Researcher: The site is a mostly helical face where greasy side chains lie among charged and polar ones, so a binder has to cover hydrocarbon without burying an unpaired charge. The target is a DUF2934 family protein from Xanthomonadaceae, and the binder is a nanobody, numbered sequentially rather than by an antibody scheme.

Target: MDPAERQRRTRELARQIWETEGRPDGQELRHWGMAERLVEAEIAARALEQPANEGTAGEEDDRADA

Starting nanobody: QVQLVESGGGLVQPGGSLRLSCAASGSISSMLIVGWYRQAPGEQRESVASMLKGGVLDYADSVKGRFTISRDNAKNTVALQMNSLKPEDTAVYYCHAFVLLRGRFVSYWGQGTQVTVSS

A model of the two together, with the target as the first chain:
């Protein structure tokens, strides 16, 4: 995930958390931190869903067939 | 659609303990956030305890050291163990799930369970 997309997802998620909590004042750093952790978890989950093809019948993104 | 059902609320004396449970119709391990909010009469809803996907826990300062959030994947439930309860913990407690559904962030709320801490 490129840095710009990561920041956009983090900002959107932080805003959603803030709205869920009733739009409290003074919680911006906490919400941003929560959002960053969730985006990190999303990146890790996506990596697990993509086969690590470097060992699969030989191959990574440039080869999927045996 | 996720459905959340809280249980375990009730009346307890100050200093007592209570365990809330939230049963979910969808897999809790797939939720971005699952946790507990509370609302006392005339007050805004506030976060109590949350479990983020990946295992990070977040607690309100007012409950740290007294409340523990946990998950039971086999029963697909989230629990809130509440110890050393105080009158100011009196509120309706809501289970909340925040999920990624088809690329969109969606919140689901339970009906709430009353917790009353009084002599």
């Amino acid at each position: 995930m490129d840095p710009a997309e990561r920041q956009r997802r983090t900002r959107e998620l932080a805003r959603q958390i803030w709205e869920t909590e009733g739009r409290p004042d003074g919680q911006e750093l906490r919400h941003w931190g929560m959002a960053e952790r969730l985006v990190e978890a999303e990146i890790a989950a996506r990596a697990l869903e993509q086969p690590a093809n470097e060992g699969t019948a030989g191959e990574e993104d440039d080869r999927a067939d045996a | 659609q996720v459905q959340l059902v809280e249980s375990g609320g009730g009346l307890v004396q100050p200093g007592g303990s209570l365990r809330l449970s939230c049963a979910a119709s969808g897999s809790i391990s797939s939720m971005l956030i699952v946790g507990w909010y509370r609302q006392a009469p005339g007050e805004q809803r506030e976060s109590v305890a949350s479990m983020l996907k990946g295992g990070v826990l977040d607690y309100a300062d007012s409950v740290k050291g007294r409340f523990t959030i946990s998950r039971d994947n086999a029963k697909n439930t989230v629990a809130l163990q509440m110890n050393s309860l105080k009158p100011e913990d009196t509120a309706v407690y809501y289970c909340h799930a925040f999920v990624l559904l088809r690329g969109r962030f969606v919140s689901y709320w339970g009906q709430g369970t009353q917790v009353t801490v009084s002599s």

Modeller: Every structure and binding effect here is predicted by assessing modelled interfaces, not measured. Swaps are always in the nanobody, and each mutant is compared with the template, the best design so far.

Researcher: What happens with D58V, H96N, F98D and L100K?

Modeller: Predicted affinity falls sharply, and the mutant has no reliable pose. In the template, D58 in CDR2 forms a salt bridge with target R30, while in CDR3, H96 rests on target T20, F98 covers target L13 and Q16, and L100 grazes target E42. Removing the salt bridge and putting a charge beside a leucine could both be costly.

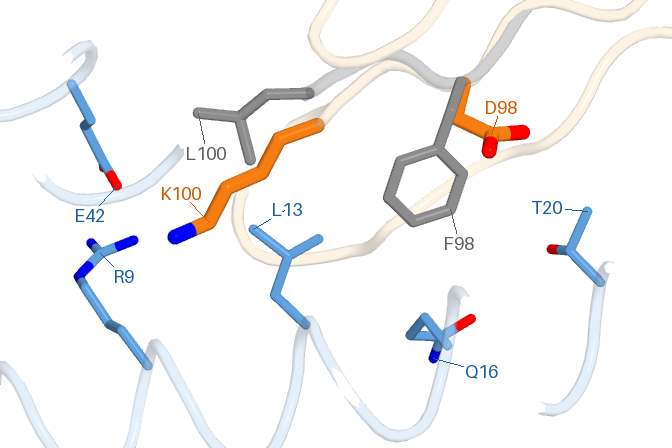
F98D and L100K near target L13, Q16 and E42, with old side chains gray, new ones orange and target residues blue. These views use one predicted model apiece and draw its polar contacts as dashes; a bond that most other predictions lack is treated as absent in the text.

Researcher: What about L32R alone, in CDR1?

Modeller: Predicted binding is reduced, with no dependable pose. L32 lies against target L38, a hydrophobic neighbour that probably suits arginine's charged tip poorly.

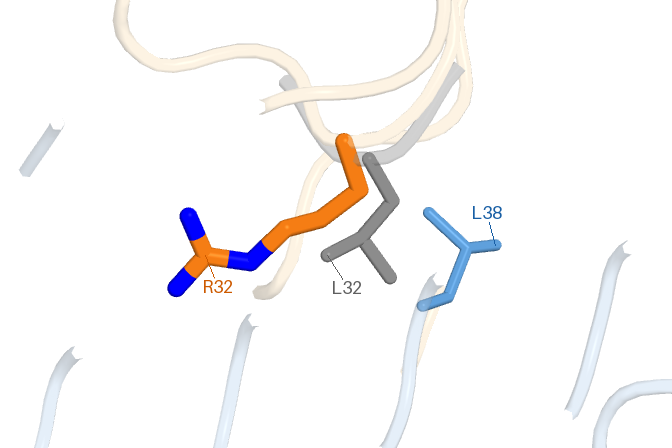
L32R beside target L38.

Researcher: And L32F at the same position?

Modeller: Predicted affinity rises greatly. Where leucine meets only target L38, the ring also reaches R37 and A41, plausibly burying more surface. The pose shifts too: binder I33 trades target I17 for M34, and framework R45 hydrogen-bonds to the backbone of target E19. This becomes the template.

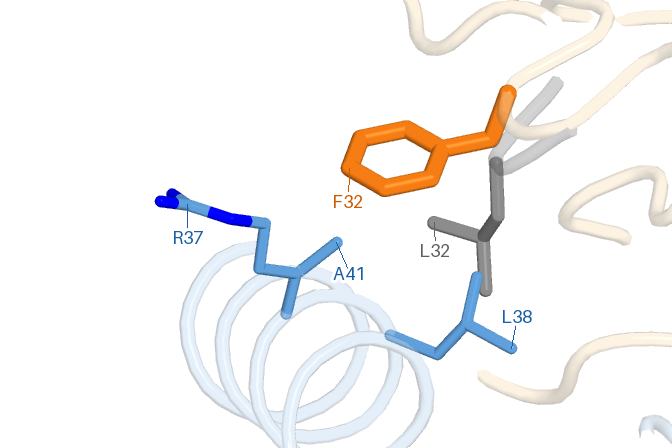
L32F with target R37, L38 and A41.

Researcher: How does CDR3 take L100Q, R102Y, G103S and F105W?

Modeller: The modelled interface deteriorates badly. Q100 hydrogen-bonds to target E42, where leucine packed, but positions 102 and 103 lose their light contacts. F105 sits on target L38, A41 and E42 and binds E42 through its backbone, whereas W105 lies over R9, L13 and Q16 in a shifted pose. The new hydrogen bond apparently cannot repay that rearrangement.

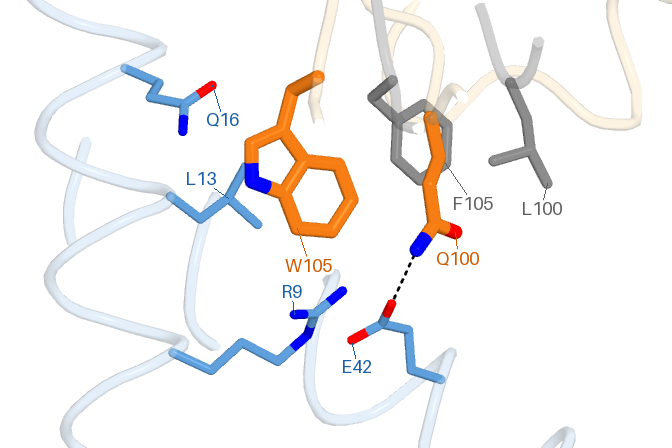
F105W and L100Q with target R9, L13, Q16 and E42.

Researcher: Suppose we combine F32L, G54A, R104K and S107H.

Modeller: That mutant is far inferior by the score. H107 in CDR3 gains hydrogen bonds to target Q16 and T20, K104 avoids the arginine's closeness to target R9, and A54 in CDR2 brushes target A41. However, L32 gives up the ring's contacts with target R37 and A41, and the pose moves. Reversing the earlier gain may outweigh the rest.

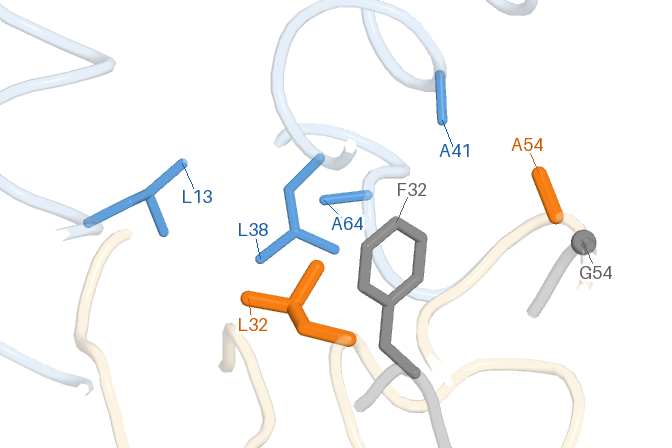
F32L and G54A near target L13, L38 and A41.

Researcher: What do L52T, R102K, G103N and R104W do?

Modeller: Predicted binding is greatly reduced, and no convincing pose emerges. L52 in CDR2 packs against target R37, which a short, polar threonine may cover less well. The other positions engage the target little, though replacing a glycine can restrict a loop's shape.

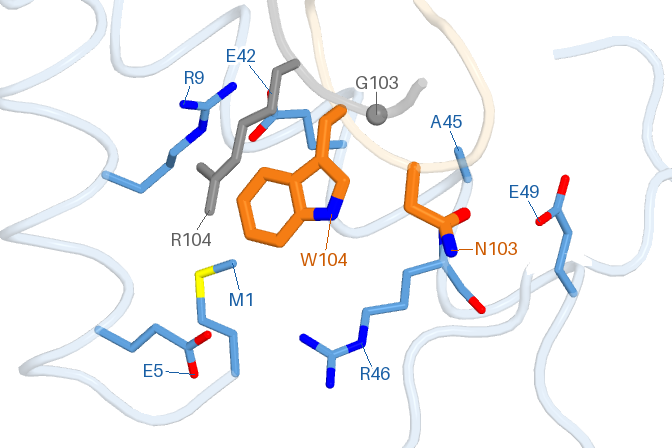
R104W and G103N near target R9, E42, A45 and E49.

Researcher: And L100V, G103I, R104F and S107R, all in CDR3?

Modeller: This mutant is predicted to bind much more weakly, and its placement is uncertain. Valine shortens the side chain resting on target E42, and isoleucine adds bulk where G103 skims target E42, A45 and E49. Either might disturb the loop, and removing the positive charge near target R9 does not rescue it.

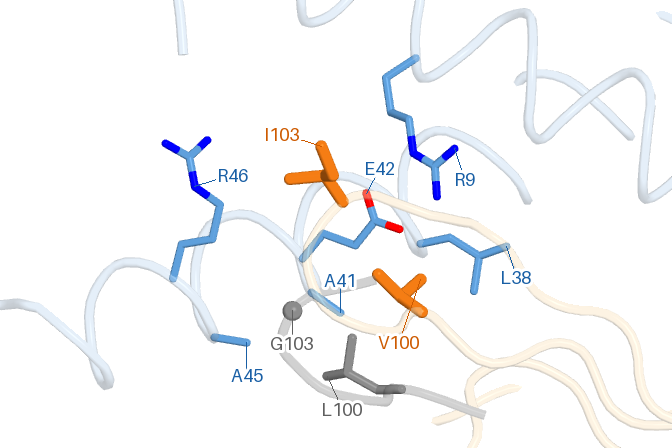
G103I and L100V near target A41, E42 and A45.

Researcher: What does F105Y do by itself?

Modeller: Predicted affinity falls steeply, leaving no trustworthy pose. The only addition is a hydroxyl. In this template the ring nestles against target L38, A41 and E42, where that group may lack room or a partner.

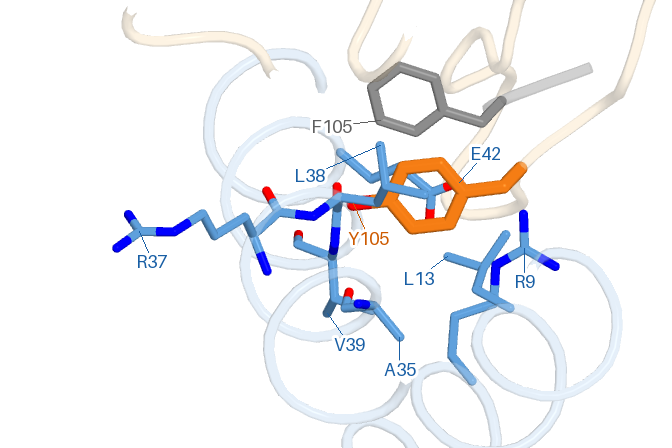
F105Y near target L13, L38 and E42.

Researcher: How about L57I with F105L?

Modeller: The modelled interface deteriorates greatly. In CDR2, I57 loses the leucine's contact with target M34. L105 lies on target L13 and Q16, giving up the phenylalanine's packing and backbone hydrogen bond at target E42. Both swaps stay hydrophobic, so shape seems to matter as well.

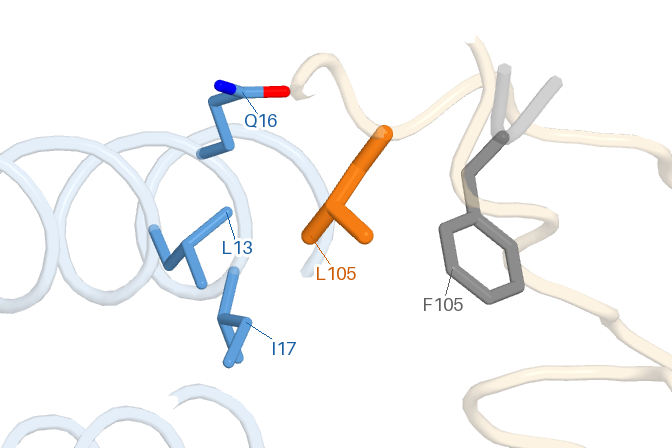
F105L with target L13, Q16 and I17.

Researcher: Then V34I, V56A, F105Y and S107N together?

Modeller: Predicted binding is improved, and this is the new template. The pose shifts, placing Y105 on target E12, L13 and Q16, a more polar setting that may accommodate its hydroxyl. N107 packs against target T20 and hydrogen-bonds to it, where serine only brushed Q16. A56 in CDR2 gains contact with target R37, while binder position 34 in CDR1 stays off the target. Since F105Y alone scores poorly, its companions matter, though none is isolated.

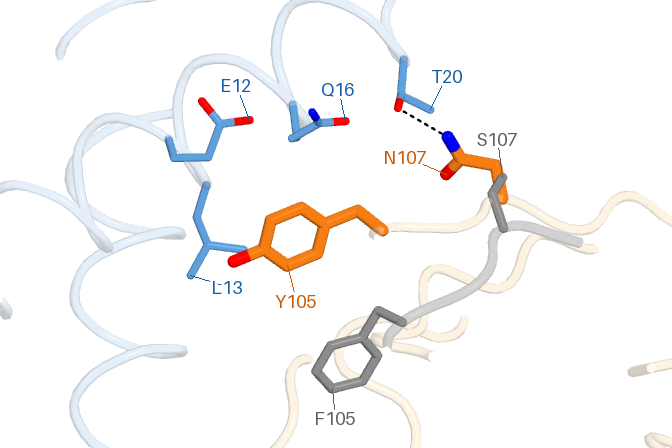
F105Y and S107N with target E12, L13, Q16 and T20.

Researcher: What comes of I33Y and F98V?

Modeller: Predicted affinity falls a long way, with no credible pose. I33 in CDR1 fits against target I17 and L38, and F98 covers target L13 and Q16. Tyrosine may crowd the first spot while valine underfills the second.

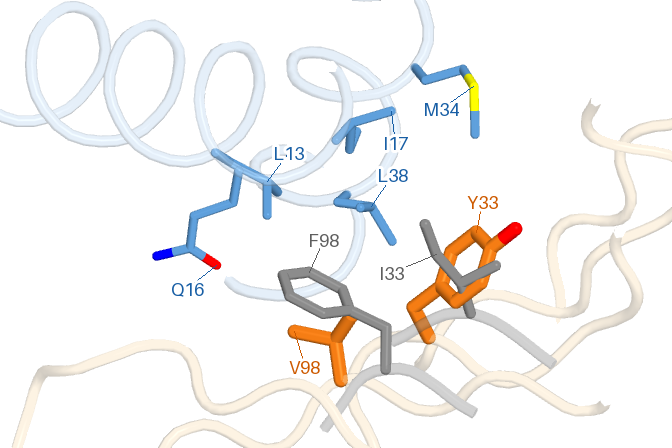
I33Y and F98V with target L13, Q16, I17 and L38.

Researcher: And F32L paired with L101R?

Modeller: The pair is superior by the score and is carried forward as the template. F32 touches target L13 and L38 here, and leucine keeps only L38. Position 101 in CDR3 makes no lasting contact before or after, so the contacts do not explain the gain.

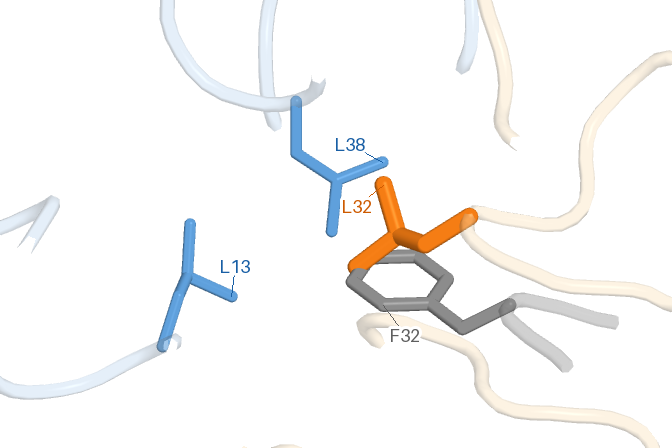
F32L with target L13 and L38.

Researcher: What is the effect of D58L and G103L?

Modeller: Predicted binding is sharply reduced. L58 keeps contact with target M34 and reaches E21, but cannot form the salt bridge with R30. L103 merely grazes target R9, and in the shifted pose framework S47 leaves target E21. The lost charge pair is a likely cause, though not a proven one.

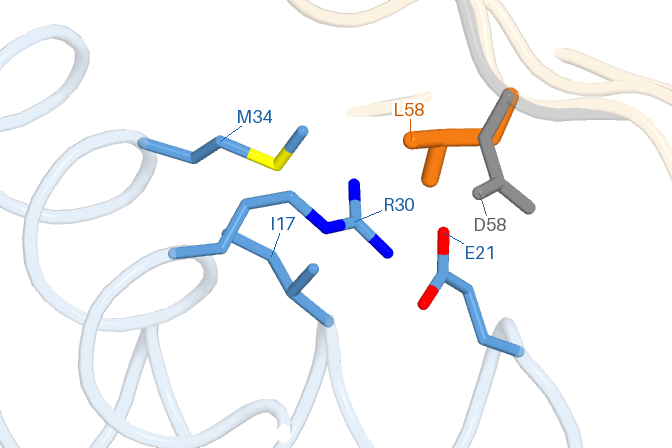
D58L with target E21, R30 and M34.

Researcher: How do the conservative swaps L52I and Y105F fare?

Modeller: The mutant is predicted to bind far more weakly. I52 still meets target M34, R37 and L38, and F105 still meets target L13 and Q16. The pose shifts and framework Y37 loses target T20, but the contacts explain little of so large a drop.

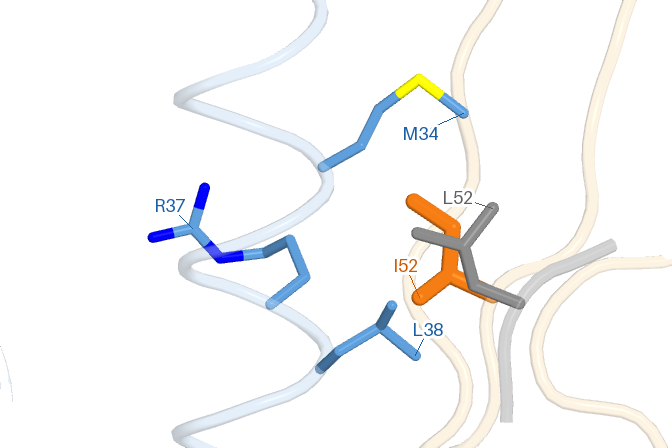
L52I with target M34, R37 and L38.

Researcher: What about L52F, K53T, F98A and Y105F?

Modeller: They are much inferior by the score, and the pose is unresolved. Alanine removes the ring covering target L13 and Q16, while phenylalanine may be too bulky for leucine's place against target M34, R37 and L38. K53 in CDR2 makes only glancing contacts, so it is a less obvious suspect.

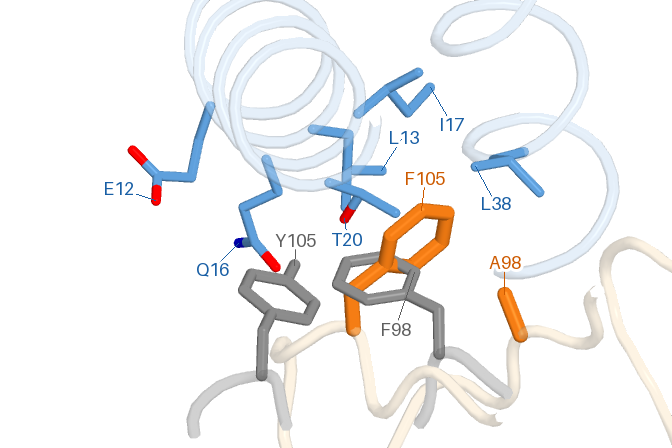
Y105F and F98A near target L13, Q16 and I17.

Researcher: And S30Q, L52N, K53Y and Y105I?

Modeller: The modelled interface deteriorates severely. N52 loses the leucine's hold on target M34, R37 and L38, and neither binder Q30 nor Y53 engages the target. I105 settles on target L13, L38 and E42 as the pose shifts, and binder A56 leaves target R37. A polar amide probably cannot replace hydrophobic packing in CDR2.

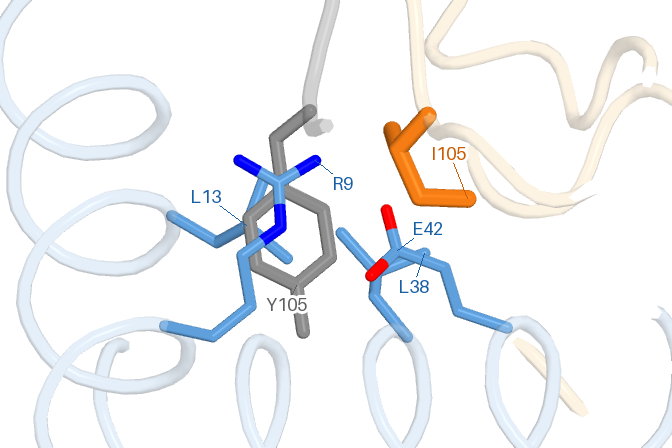
Y105I with target L13, L38 and E42.

Researcher: What follows from S29T, S30Q, G54D and Y105S?

Modeller: Predicted affinity falls. The CDR1 swaps stay clear of the target. The pose moves, D54 gains a salt bridge with target R37, and S105 hydrogen-bonds to target Q16, but the tyrosine's packing on L13 and Q16 is gone. The polar gains seem not to make up for the ring.

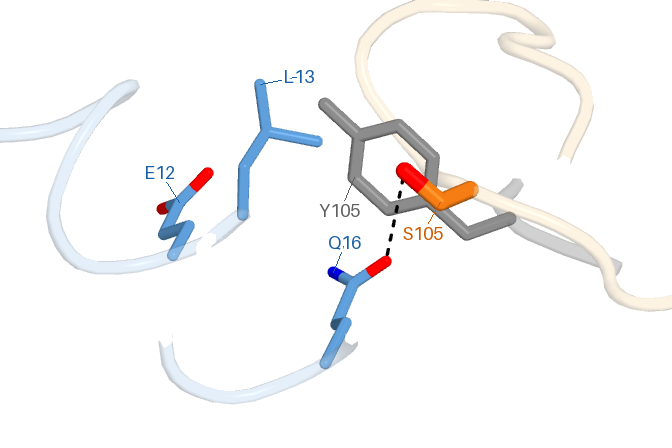
Y105S with target E12, L13 and Q16.

Researcher: How about S29N, D58Y, F98I and Y105W?

Modeller: Predicted binding is heavily reduced. Y58 lies against target R30, M34 and R37 without the salt bridge, and I98 scarcely reaches target L13. W105 trades target Q16 for R9 in a shifted pose, and N29 makes no steady contact. Losing the charge pair and the cover over Q16 could each contribute.

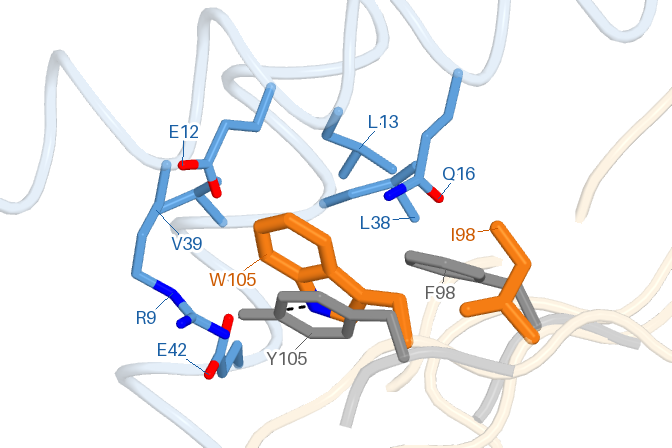
Y105W and F98I near target R9, L13 and Q16.

Researcher: And L32F alone on the present template?

Modeller: It is predicted to bind more weakly. The ring adds target L13 to leucine's contact with L38, but does not reach R37 and A41 as it does when introduced into the starting design. Its value apparently depends on the pose, and an extra contact need not be a gain.

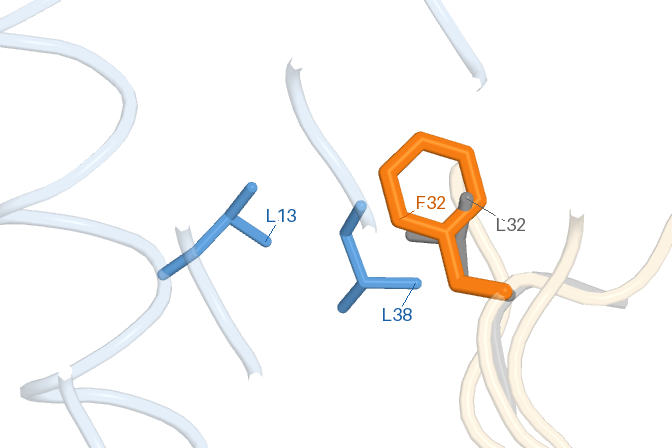
L32F with target L13 and L38.

Researcher: Which design is best overall?

Modeller: The template carrying V34I, V56A, L101R, F105Y and S107N, with leucine back at position 32. It is far superior to the start by the score, and its interface is predicted with confidence.

Final nanobody: QVQLVESGGGLVQPGGSLRLSCAASGSISSMLIIGWYRQAPGEQRESVASMLKGGALDYADSVKGRFTISRDNAKNTVALQMNSLKPEDTAVYYCHAFVLRRGRYVNYWGQGTQVTVSS

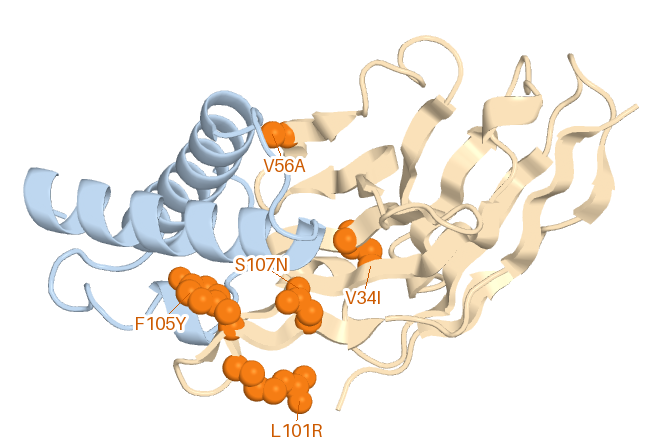
The final complex, with the target pale blue, the nanobody pale orange and side chains that differ from the start as orange spheres.

Researcher: So what does this target want from a binder?

Modeller: The predictions favor aliphatic side chains on its hydrophobic patch: binder L32 on target L38, I33 on I17 and L38, and L52 on M34, R37 and L38, with a small A56 beside R37. They favor aromatic rings, F98 and Y105, over target L13 and Q16. Around these, binder D58 pairs with target R30, and N107 hydrogen-bonds to target T20. Binder Y37, H96 and W109 also pack on T20, R45 binds its backbone, and Y37 and S47 meet target E21.

The predictions argue against arginine at binder position 32, losing the acid at 58, shrinking 98, replacing the leucine at 52, or trading the ring at 105 for polar contacts, although most of that evidence comes from combined swaps. Positions 32 and 105 are best judged in context, because the preferred side chain appears to change with the surrounding sequence and the pose.